Student: How does a small protein grip a site where β-strands offer backbone hydrogen bonds, while aromatic and aliphatic side chains lie among charged ones?

Tutor: It has to satisfy the backbone and cover the greasy surfaces without stranding a charge away from water. Our target is a pyrrolo-quinoline quinone repeat domain-containing protein from Chloroflexota, possibly just one domain of it. All structures and binding outcomes here are computed, not measured.

Student: The target sequence is: MSGRARRAGQTALKASDFKPSIADSIFSSPAILGTTVCVGSHDGNLYAVDSNTGQELSRFATRGEIKSSPTIAGETVVIGSFDRGVYGLNVNAGLEQWQFRTRNDVFSSPIIADGVVYIGSDDGHVYALK

The starting binder, an 82-residue minibinder, is: PRRRPGARYRVRPAPPPGPGMSGYIITLPPNTTPEEFEENKEDLADAADDVLELNDVPPENPLSDAELEALVVAVFGPPELR

Modelled complex:
Amino acid sequence: MSGRARRAGQTALKASDFKPSIADSIFSSPAILGTTVCVGSHDGNLYAVDSNTGQELSRFATRGEIKSSPTIAGETVVIGSFDRGVYGLNVNAGLEQWQFRTRNDVFSSPIIADGVVYIGSDDGHVYALK
Amino acid sequence: PRRRPGARYRVRPAPPPGPGMSGYIITLPPNTTPEEFEENKEDLADAADDVLELNDVPPENPLSDAELEALVVAVFGPPELR
């Protein structure tokens, strides 16, 4: 029954797997890279959390709610914010690599194909960023 | 570029998101339905490739099925939500 052995930090994660303050703010699906879990929050932060301990590793603040689900390509996590921005952040460092400003809320979750980020904005456009 | 304005959408450069990056704005006609998008997706793919080439990002191939699906999902959401 080797396939039944519990693998630490590799199973599906739920909001209850995080500290209560983070869990109360989750609107969207997390994105996972190794043991780092990225979640967007109603409070406007993107949190990076250790999947083994549930401890916050870092947070990146935006000025609006994050209702889009983050998407990871390589070591970059991409999110949209109701502050009208799209942000690319280094997952491990929690630092902004780039941002792109749209003219309205970014509700759409990013789709990444062949190195290109596609994301919609309530300004009526779809943006392709690479 | 082939320059035939048969497409009913626009693709144009946007301010770059950061150093070494490019941004493009894709505008579909108002009230575009998924069915209308499917009928015109080759024109959209051609226009997107032209914008990428003009910004020194040569496409090795036309937009892939995955890239076209990403555009559909970005515009209309996942199929189960439509």

How do they meet?

Tutor: The binder's second strand pairs its Ser22, Tyr24 and Ile26 with the backbone of target Lys130, Ala128 and Val126. A binder loop lies over target Trp98 and Phe100, and its second helix meets target Ile111 and Tyr118. Each trial edits the binder and is compared with the reference, the best design so far.

Student: Does Ala14→Glu hurt binding?

Tutor: Yes, predicted binding is far worse, and the reference stands. Ala14, in a binder loop, rests against target Phe100, while the variant cannot be placed reliably. A carboxylate probably sits poorly at this spot beside the ring.

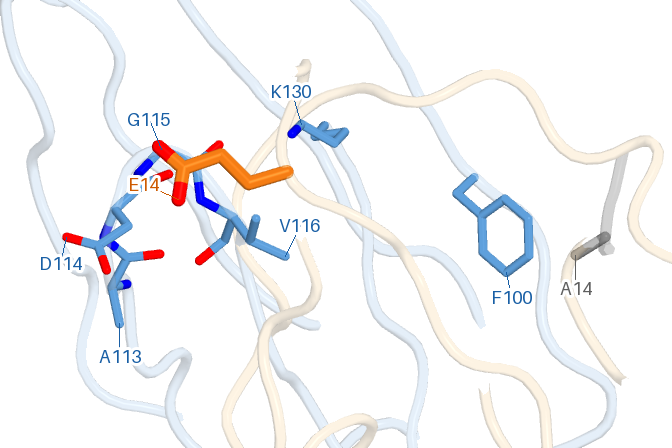
Ala14→Glu near target Phe100, with the old side chain gray, the new one orange and target residues blue. Each close-up shows one of several predicted models, with close polar atoms joined by dashes; the text counts only contacts that most of the models share.

Student: Is binding impaired by Gly23→Glu?

Tutor: Not at all; it is predicted to improve greatly, and this becomes the reference. Gly23, in the pairing strand, only grazes target Ala128 and Leu129, whereas Glu23 lies against Phe100 and Leu129. Binder Leu44, Val51 and Leu52 in the first helix gain contacts with target Val126, Val116 and Asp114, respectively, though Ala14 leaves Phe100 and Met21 leaves Lys130. Replacing flexible glycine may steady the strand and supply carbon to cover the target.

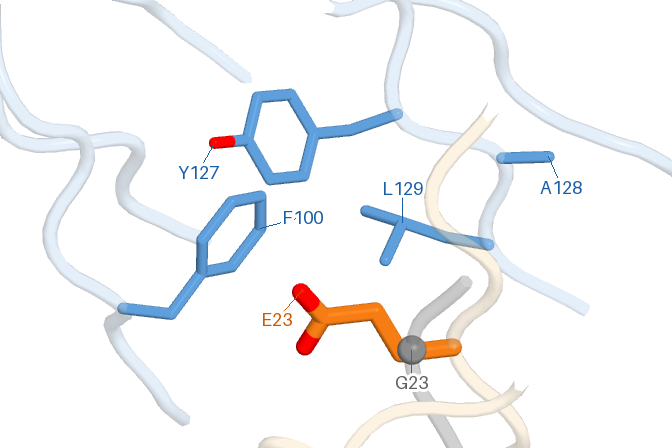
Gly23→Glu with target Phe100, Ala128 and Leu129.

Student: What is the impact of Arg12→Tyr/Thr27→Gly/Pro62→Leu?

Tutor: Predicted binding strength falls sharply, so the edits are dropped. Binder Thr27, in the pairing strand, touches and hydrogen-bonds to target His125. Arg12 in the first strand only skims His125, and loop residue Pro62 skims target Ala113 and Asp114. The variant has no dependable placement. Losing the threonine hydroxyl is a plausible cause, but no edit is isolated.

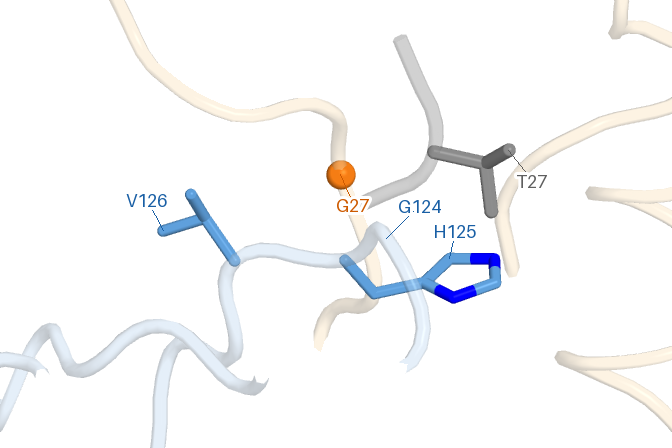
Thr27→Gly with target Gly124, His125 and Val126.

Student: Is Leu52→His likely to hurt the interaction?

Tutor: Yes, the prediction is much worse, and leucine stays. From the first helix it leans on target Asp114; with histidine, no trustworthy complex emerges. A flat, polar ring may fit this space poorly, even with an acid nearby as a possible partner.

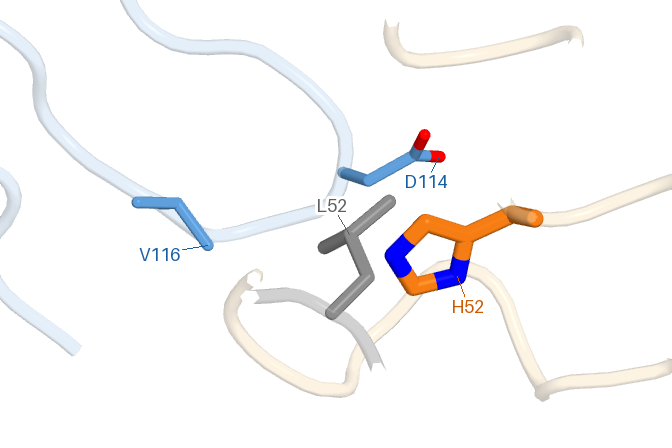
Leu52→His near target Asp114 and Val116.

Student: Does Pro58→Glu/Glu60→Tyr/Leu63→Ala hurt binding?

Tutor: Yes, severely in the prediction, so none is kept. All lie in the loop between the binder's helices. Pro58 brushes target Asp114, Glu60 makes a backbone hydrogen bond to it, and Leu63 covers target Ala113 and Tyr118. The variant's position is uncertain. Shrinking the leucine could leave a gap, and the other edits could reshape the loop or repel Asp114.

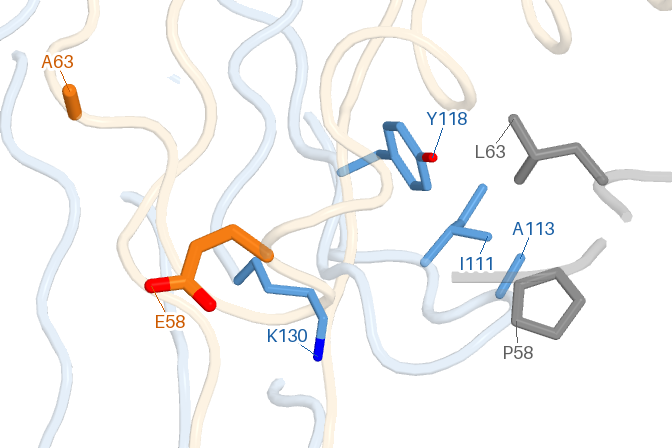
Leu63→Ala and Pro58→Glu with target Ile111, Ala113, Tyr118 and Lys130.

Student: Is binding impaired by Glu23→Ala/Ile25→Thr/Glu39→Ala?

Tutor: No, it is predicted to be enhanced, and this becomes the reference. Ala23 keeps the contact with target Phe100 but gives up Leu129. Thr25, like isoleucine, lies against target His125 and Tyr127, and position 39 in the first helix has no lasting contact either way. Binder Ala14 regains Phe100, and Met21 regains Lys130. Position 23 thus seems not to need a charge, and threonine retains a strand-friendly branched shape, but the credit cannot be divided.

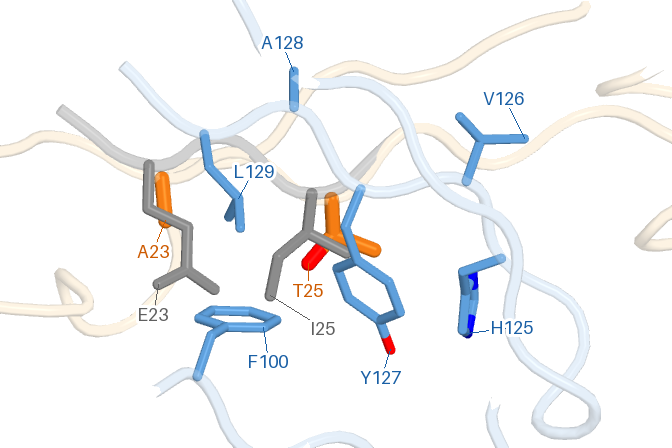
Glu23→Ala and Ile25→Thr with target Phe100, His125, Tyr127 and Leu129.

Student: What does Asn40→Thr/Asp56→Gly/Glu80→Asp do to binding strength?

Tutor: Predicted strength is about the same, and the reference stays. Position 40 in the first helix and loop positions 56 and 80 make no persistent target contact before or after, which fits the lack of effect.

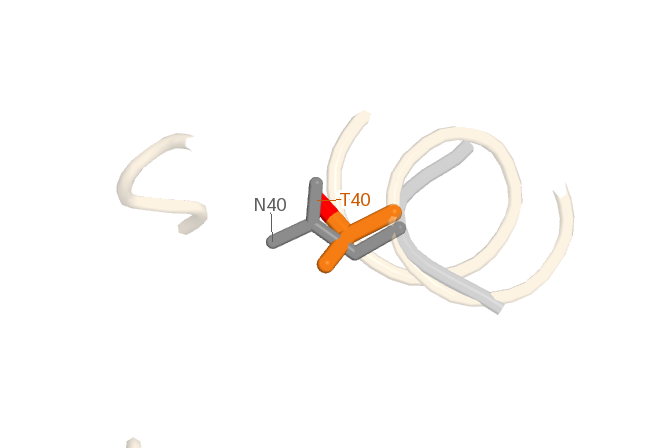
Asn40→Thr, with no target residue close enough to draw.

Student: Is Pro78→Ser likely to hurt?

Tutor: No, the modelled interaction stays much the same, and the edit is not adopted. Neither residue engages the target from the binder's tail. Binder Pro17 loses its contact with target Leu129, apparently at little cost.

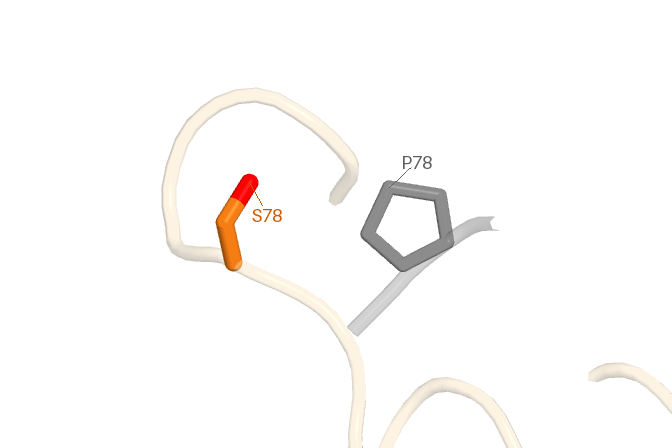
Pro78→Ser, with no target residue close enough to draw.

Student: Does Asn40→Thr alone hurt binding?

Tutor: Yes, predicted binding is far worse, so it is rejected. Unlike the asparagine, Thr40 now meets target Val126, and the binder shifts. Its Ser22 and Tyr24 gain side contacts with target Lys130, and its Leu28 reaches Val126, but first-helix residues Leu44, Ala48 and Val51 come off Val126, Tyr118 and Val116. Unseating that helix may be the cost. Yet the same edit is tolerated alongside Asp56→Gly/Glu80→Asp, and the contacts don't explain the difference.

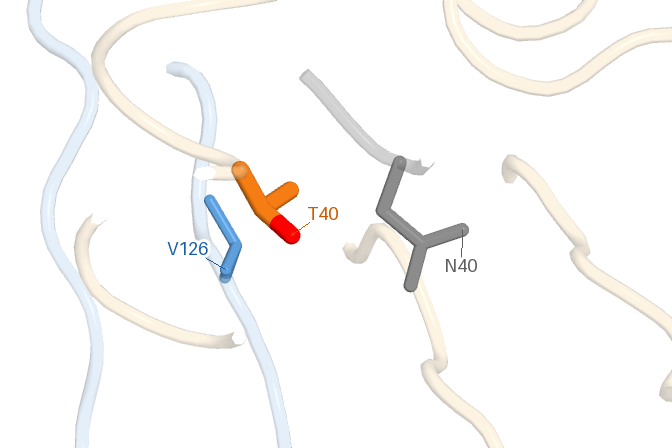
Asn40→Thr with target Val126.

Student: Is binding impaired by Asn31→Pro/Glu42→Ala/Asp56→Gly?

Tutor: No, it is preserved in the prediction, and the reference is unchanged. Loop positions 31 and 56 and first-helix position 42 have no stable hold on the target with either set of side chains.

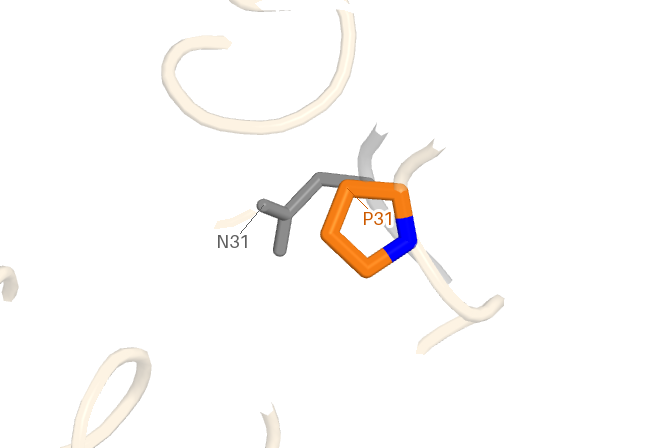
Asn31→Pro, with no target residue close enough to draw.

Student: What is the impact of Leu44→Phe/Glu60→Pro/Ala74→Ser?

Tutor: Computed binding strength drops steeply, and the edits are discarded. Phe44 keeps leucine's contact with target Val126 and adds Tyr118. In the second helix, Ala74 simply touches target Ser108, whereas Ser74 hydrogen-bonds with Ser108 and Ser109. Binder Leu28 also pairs with target Gly124 and touches Val126. However, Pro60 touches Asp114 without the former backbone hydrogen bond, binder Asn61 loses its own bond to Asp114, Leu63 leaves Ala113, and Pro17 leaves Leu129. Proline has no amide hydrogen to donate, so a disrupted loop may outweigh the gains, though the other edits could contribute.

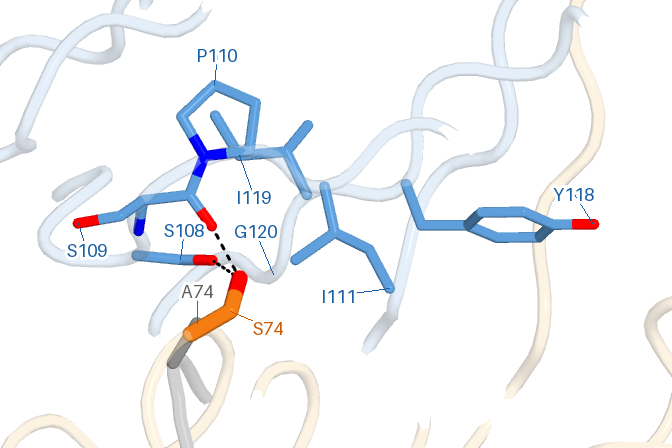
Ala74→Ser with target Ser108 and Ser109.

Student: Would Glu42→Ala by itself hurt the interaction?

Tutor: No, predicted binding is about level, and the reference remains. Neither side chain has a steady target partner, so this charge on the first helix looks dispensable.

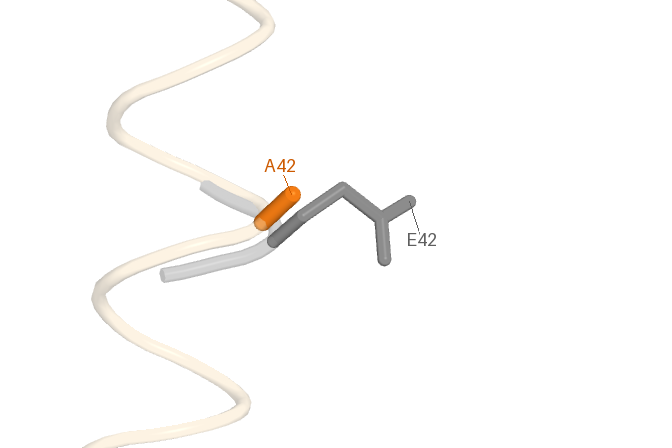
Glu42→Ala, with no target residue close enough to draw.

Student: Does Asn31→Pro/Ala39→Arg/Asn55→Ser hurt binding?

Tutor: No, expected binding is essentially unchanged, and nothing is carried forward. Positions 31 and 39 still make no lasting contact. At the end of the first helix, Ser55 touches target Lys130 as asparagine does, so either small polar residue seems to serve.

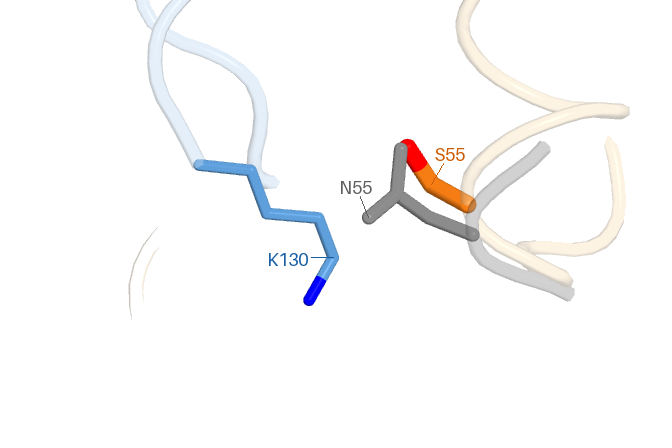
Asn55→Ser with target Lys130.

Student: Is binding impaired by Ala48→Val?

Tutor: Yes, it is predicted to be badly impaired, so alanine stays. Its methyl group sits against target Tyr118, and the valine variant finds no convincing fit. There is probably too little room for a branched side chain, and valine also suits a helix less well.

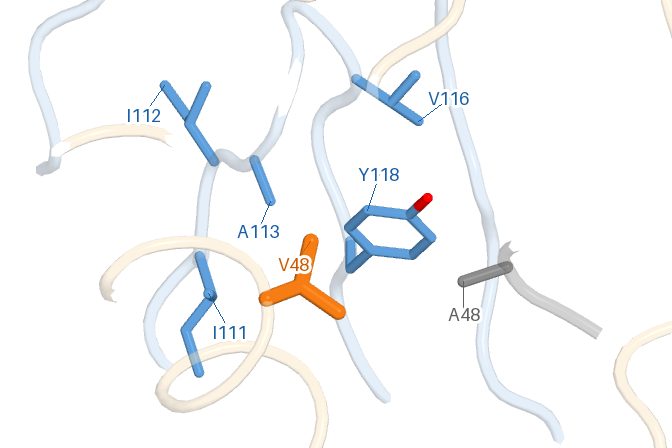
Ala48→Val near target Ile111, Val116 and Tyr118.

Student: How does Gly18→Leu/Ala74→Leu/Val75→Met affect binding strength?

Tutor: Predicted strength decreases greatly, and the set is rejected. Loop residue Leu18 lies against target Trp98, which glycine hardly reaches. In the second helix, Leu74 adds target Phe107 to alanine's Ser108 contact, and Met75 spreads from valine's Gly124 to Gly120, His125 and Val126 as well. Binder Pro17 loses Leu129, but that also happens harmlessly with Pro78→Ser. The contacts don't explain the decline, though the added bulk may strain the fit.

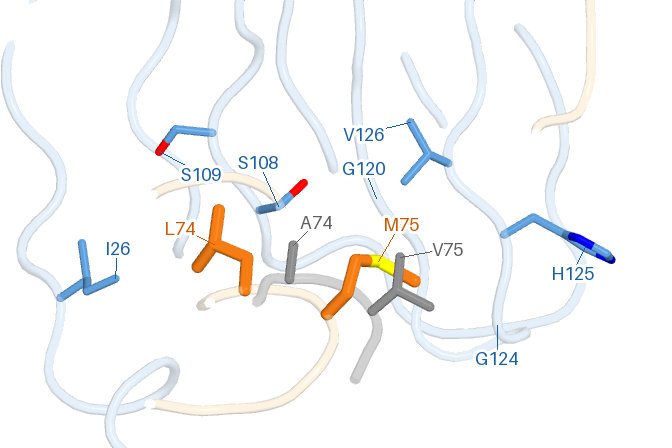
Val75→Met and Ala74→Leu with target Ser108, Gly120, Gly124, His125 and Val126.

Student: Is Ser22→Glu likely to hurt?

Tutor: No, the predicted interaction is about the same, and the reference keeps serine. Both residues pair with target Lys130 backbone to backbone, a bond that needs no particular side chain. No salt bridge to the lysine appears.

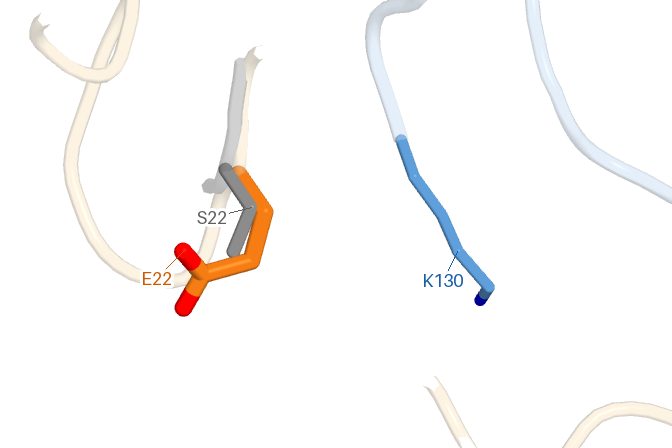
Ser22→Glu with target Lys130.

Student: Does Arg12→Leu hurt binding?

Tutor: No, computed binding hardly moves, and the edit is not kept. Arginine's glancing contact with target His125 disappears with leucine, suggesting that it contributes little.

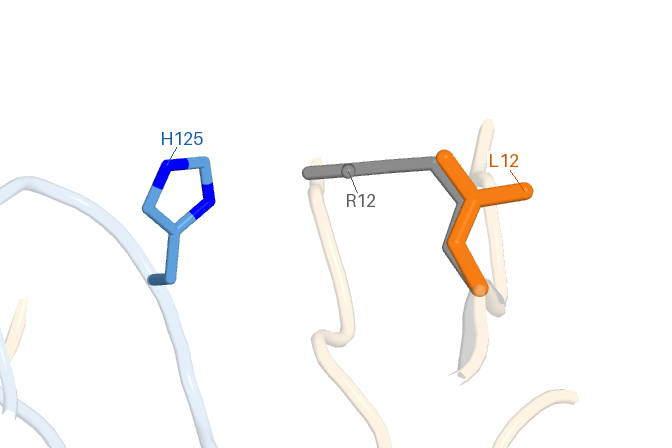
Arg12→Leu with target His125.

Student: Is binding impaired by Arg12→Phe/Tyr24→Lys/Pro78→Asp?

Tutor: Yes, heavily in the prediction, so the reference holds. Binder Tyr24 pairs with the backbone of target Ala128, Arg12 grazes His125, and Pro78 has no steady partner; the variant cannot be positioned with confidence. Positions 12 and 78 tolerate other substitutions, which casts suspicion on Lys24. It could still pair through its backbone, but the tyrosine ring may support the binder's fold. An aromatic residue at 12 is also suspect, since it features in both steep declines involving that position.

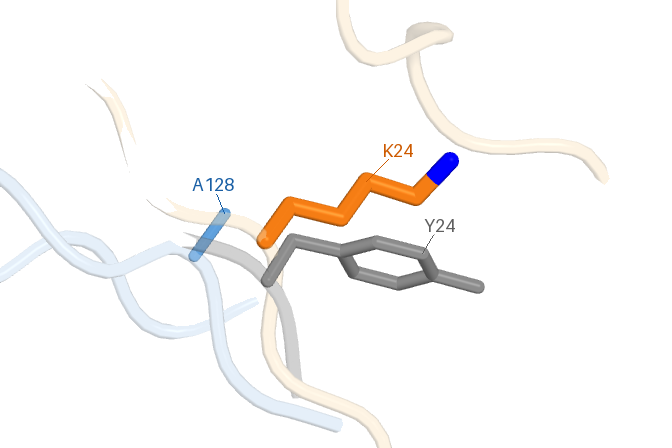
Tyr24→Lys with target Ala128.

Student: What is the impact of Leu52→Arg/Val73→Glu/Pro78→Gln?

Tutor: Predicted binding weakens greatly, and the edits are set aside. Leu52 rests on target Asp114, while Val73 in the second helix and Pro78 have no steady contact in the reference. No reliable arrangement emerges for the variant. Together with the histidine result, this suggests that position 52 prefers a nonpolar side chain, although Glu73 could also disturb its helix.

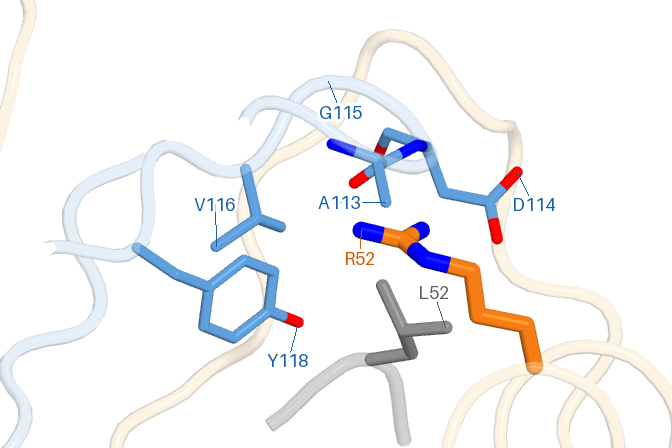
Leu52→Arg near target Ala113, Asp114 and Val116.

Student: Which design is best overall?

Tutor: The one from the sixth trial, which differs from the start by Gly23→Ala/Ile25→Thr/Glu39→Ala. It is predicted to bind far better than the start, with a confidently modelled interface.

Its sequence is: PRRRPGARYRVRPAPPPGPGMSAYTITLPPNTTPEEFEANKEDLADAADDVLELNDVPPENPLSDAELEALVVAVFGPPELR

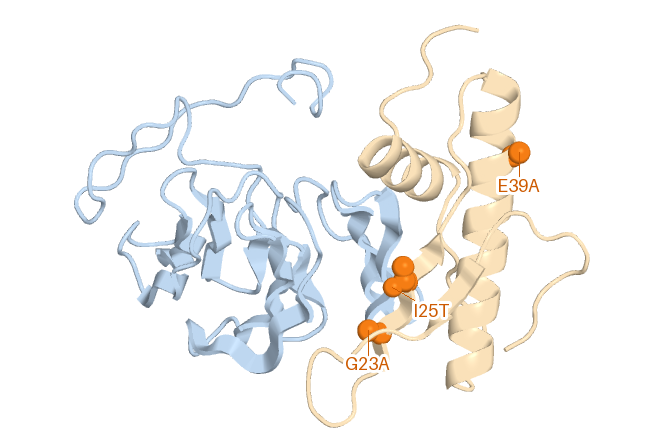
The final complex, with the target pale blue, the binder pale orange and side chains that differ from the start as orange spheres.

Student: So what does this target want from a binder?

Tutor: The predictions favor a strand that pairs binder positions 22, 24 and 26 with target Lys130, Ala128 and Val126. Along it, they favor a side chain at 23 against Phe100, with alanine sufficient, and the best design has threonines at 25 and 27 beside His125. Binder Ala14, Pro17 and Met21 give nonpolar cover to target Phe100 and Trp98.

They also favor a snugly seated first helix, with binder Leu44 on target Val126, a small Ala48 on Tyr118, Val51 on Val116 and Leu52 beside Asp114. The following loop should keep its backbone hydrogen bonds from positions 60 and 61 to Asp114, and Leu63 over Ala113 and Tyr118. In the second helix, Leu71 covers target Ile111 and Tyr118, with the compact Ala74 and Val75 nearby.

They disfavor glutamate at binder position 14, valine at 48, histidine at 52 and, with conflicting evidence, threonine at 40. Combined edits add weaker warnings against glycine at 27, lysine at 24, arginine at 52, proline at 60 and extra bulk at 74 and 75. Positions 31, 39, 42 and 56 look permissive. Extra contacts alone do not ensure better predicted binding, so the priority is to keep strand, helix and loop seated together.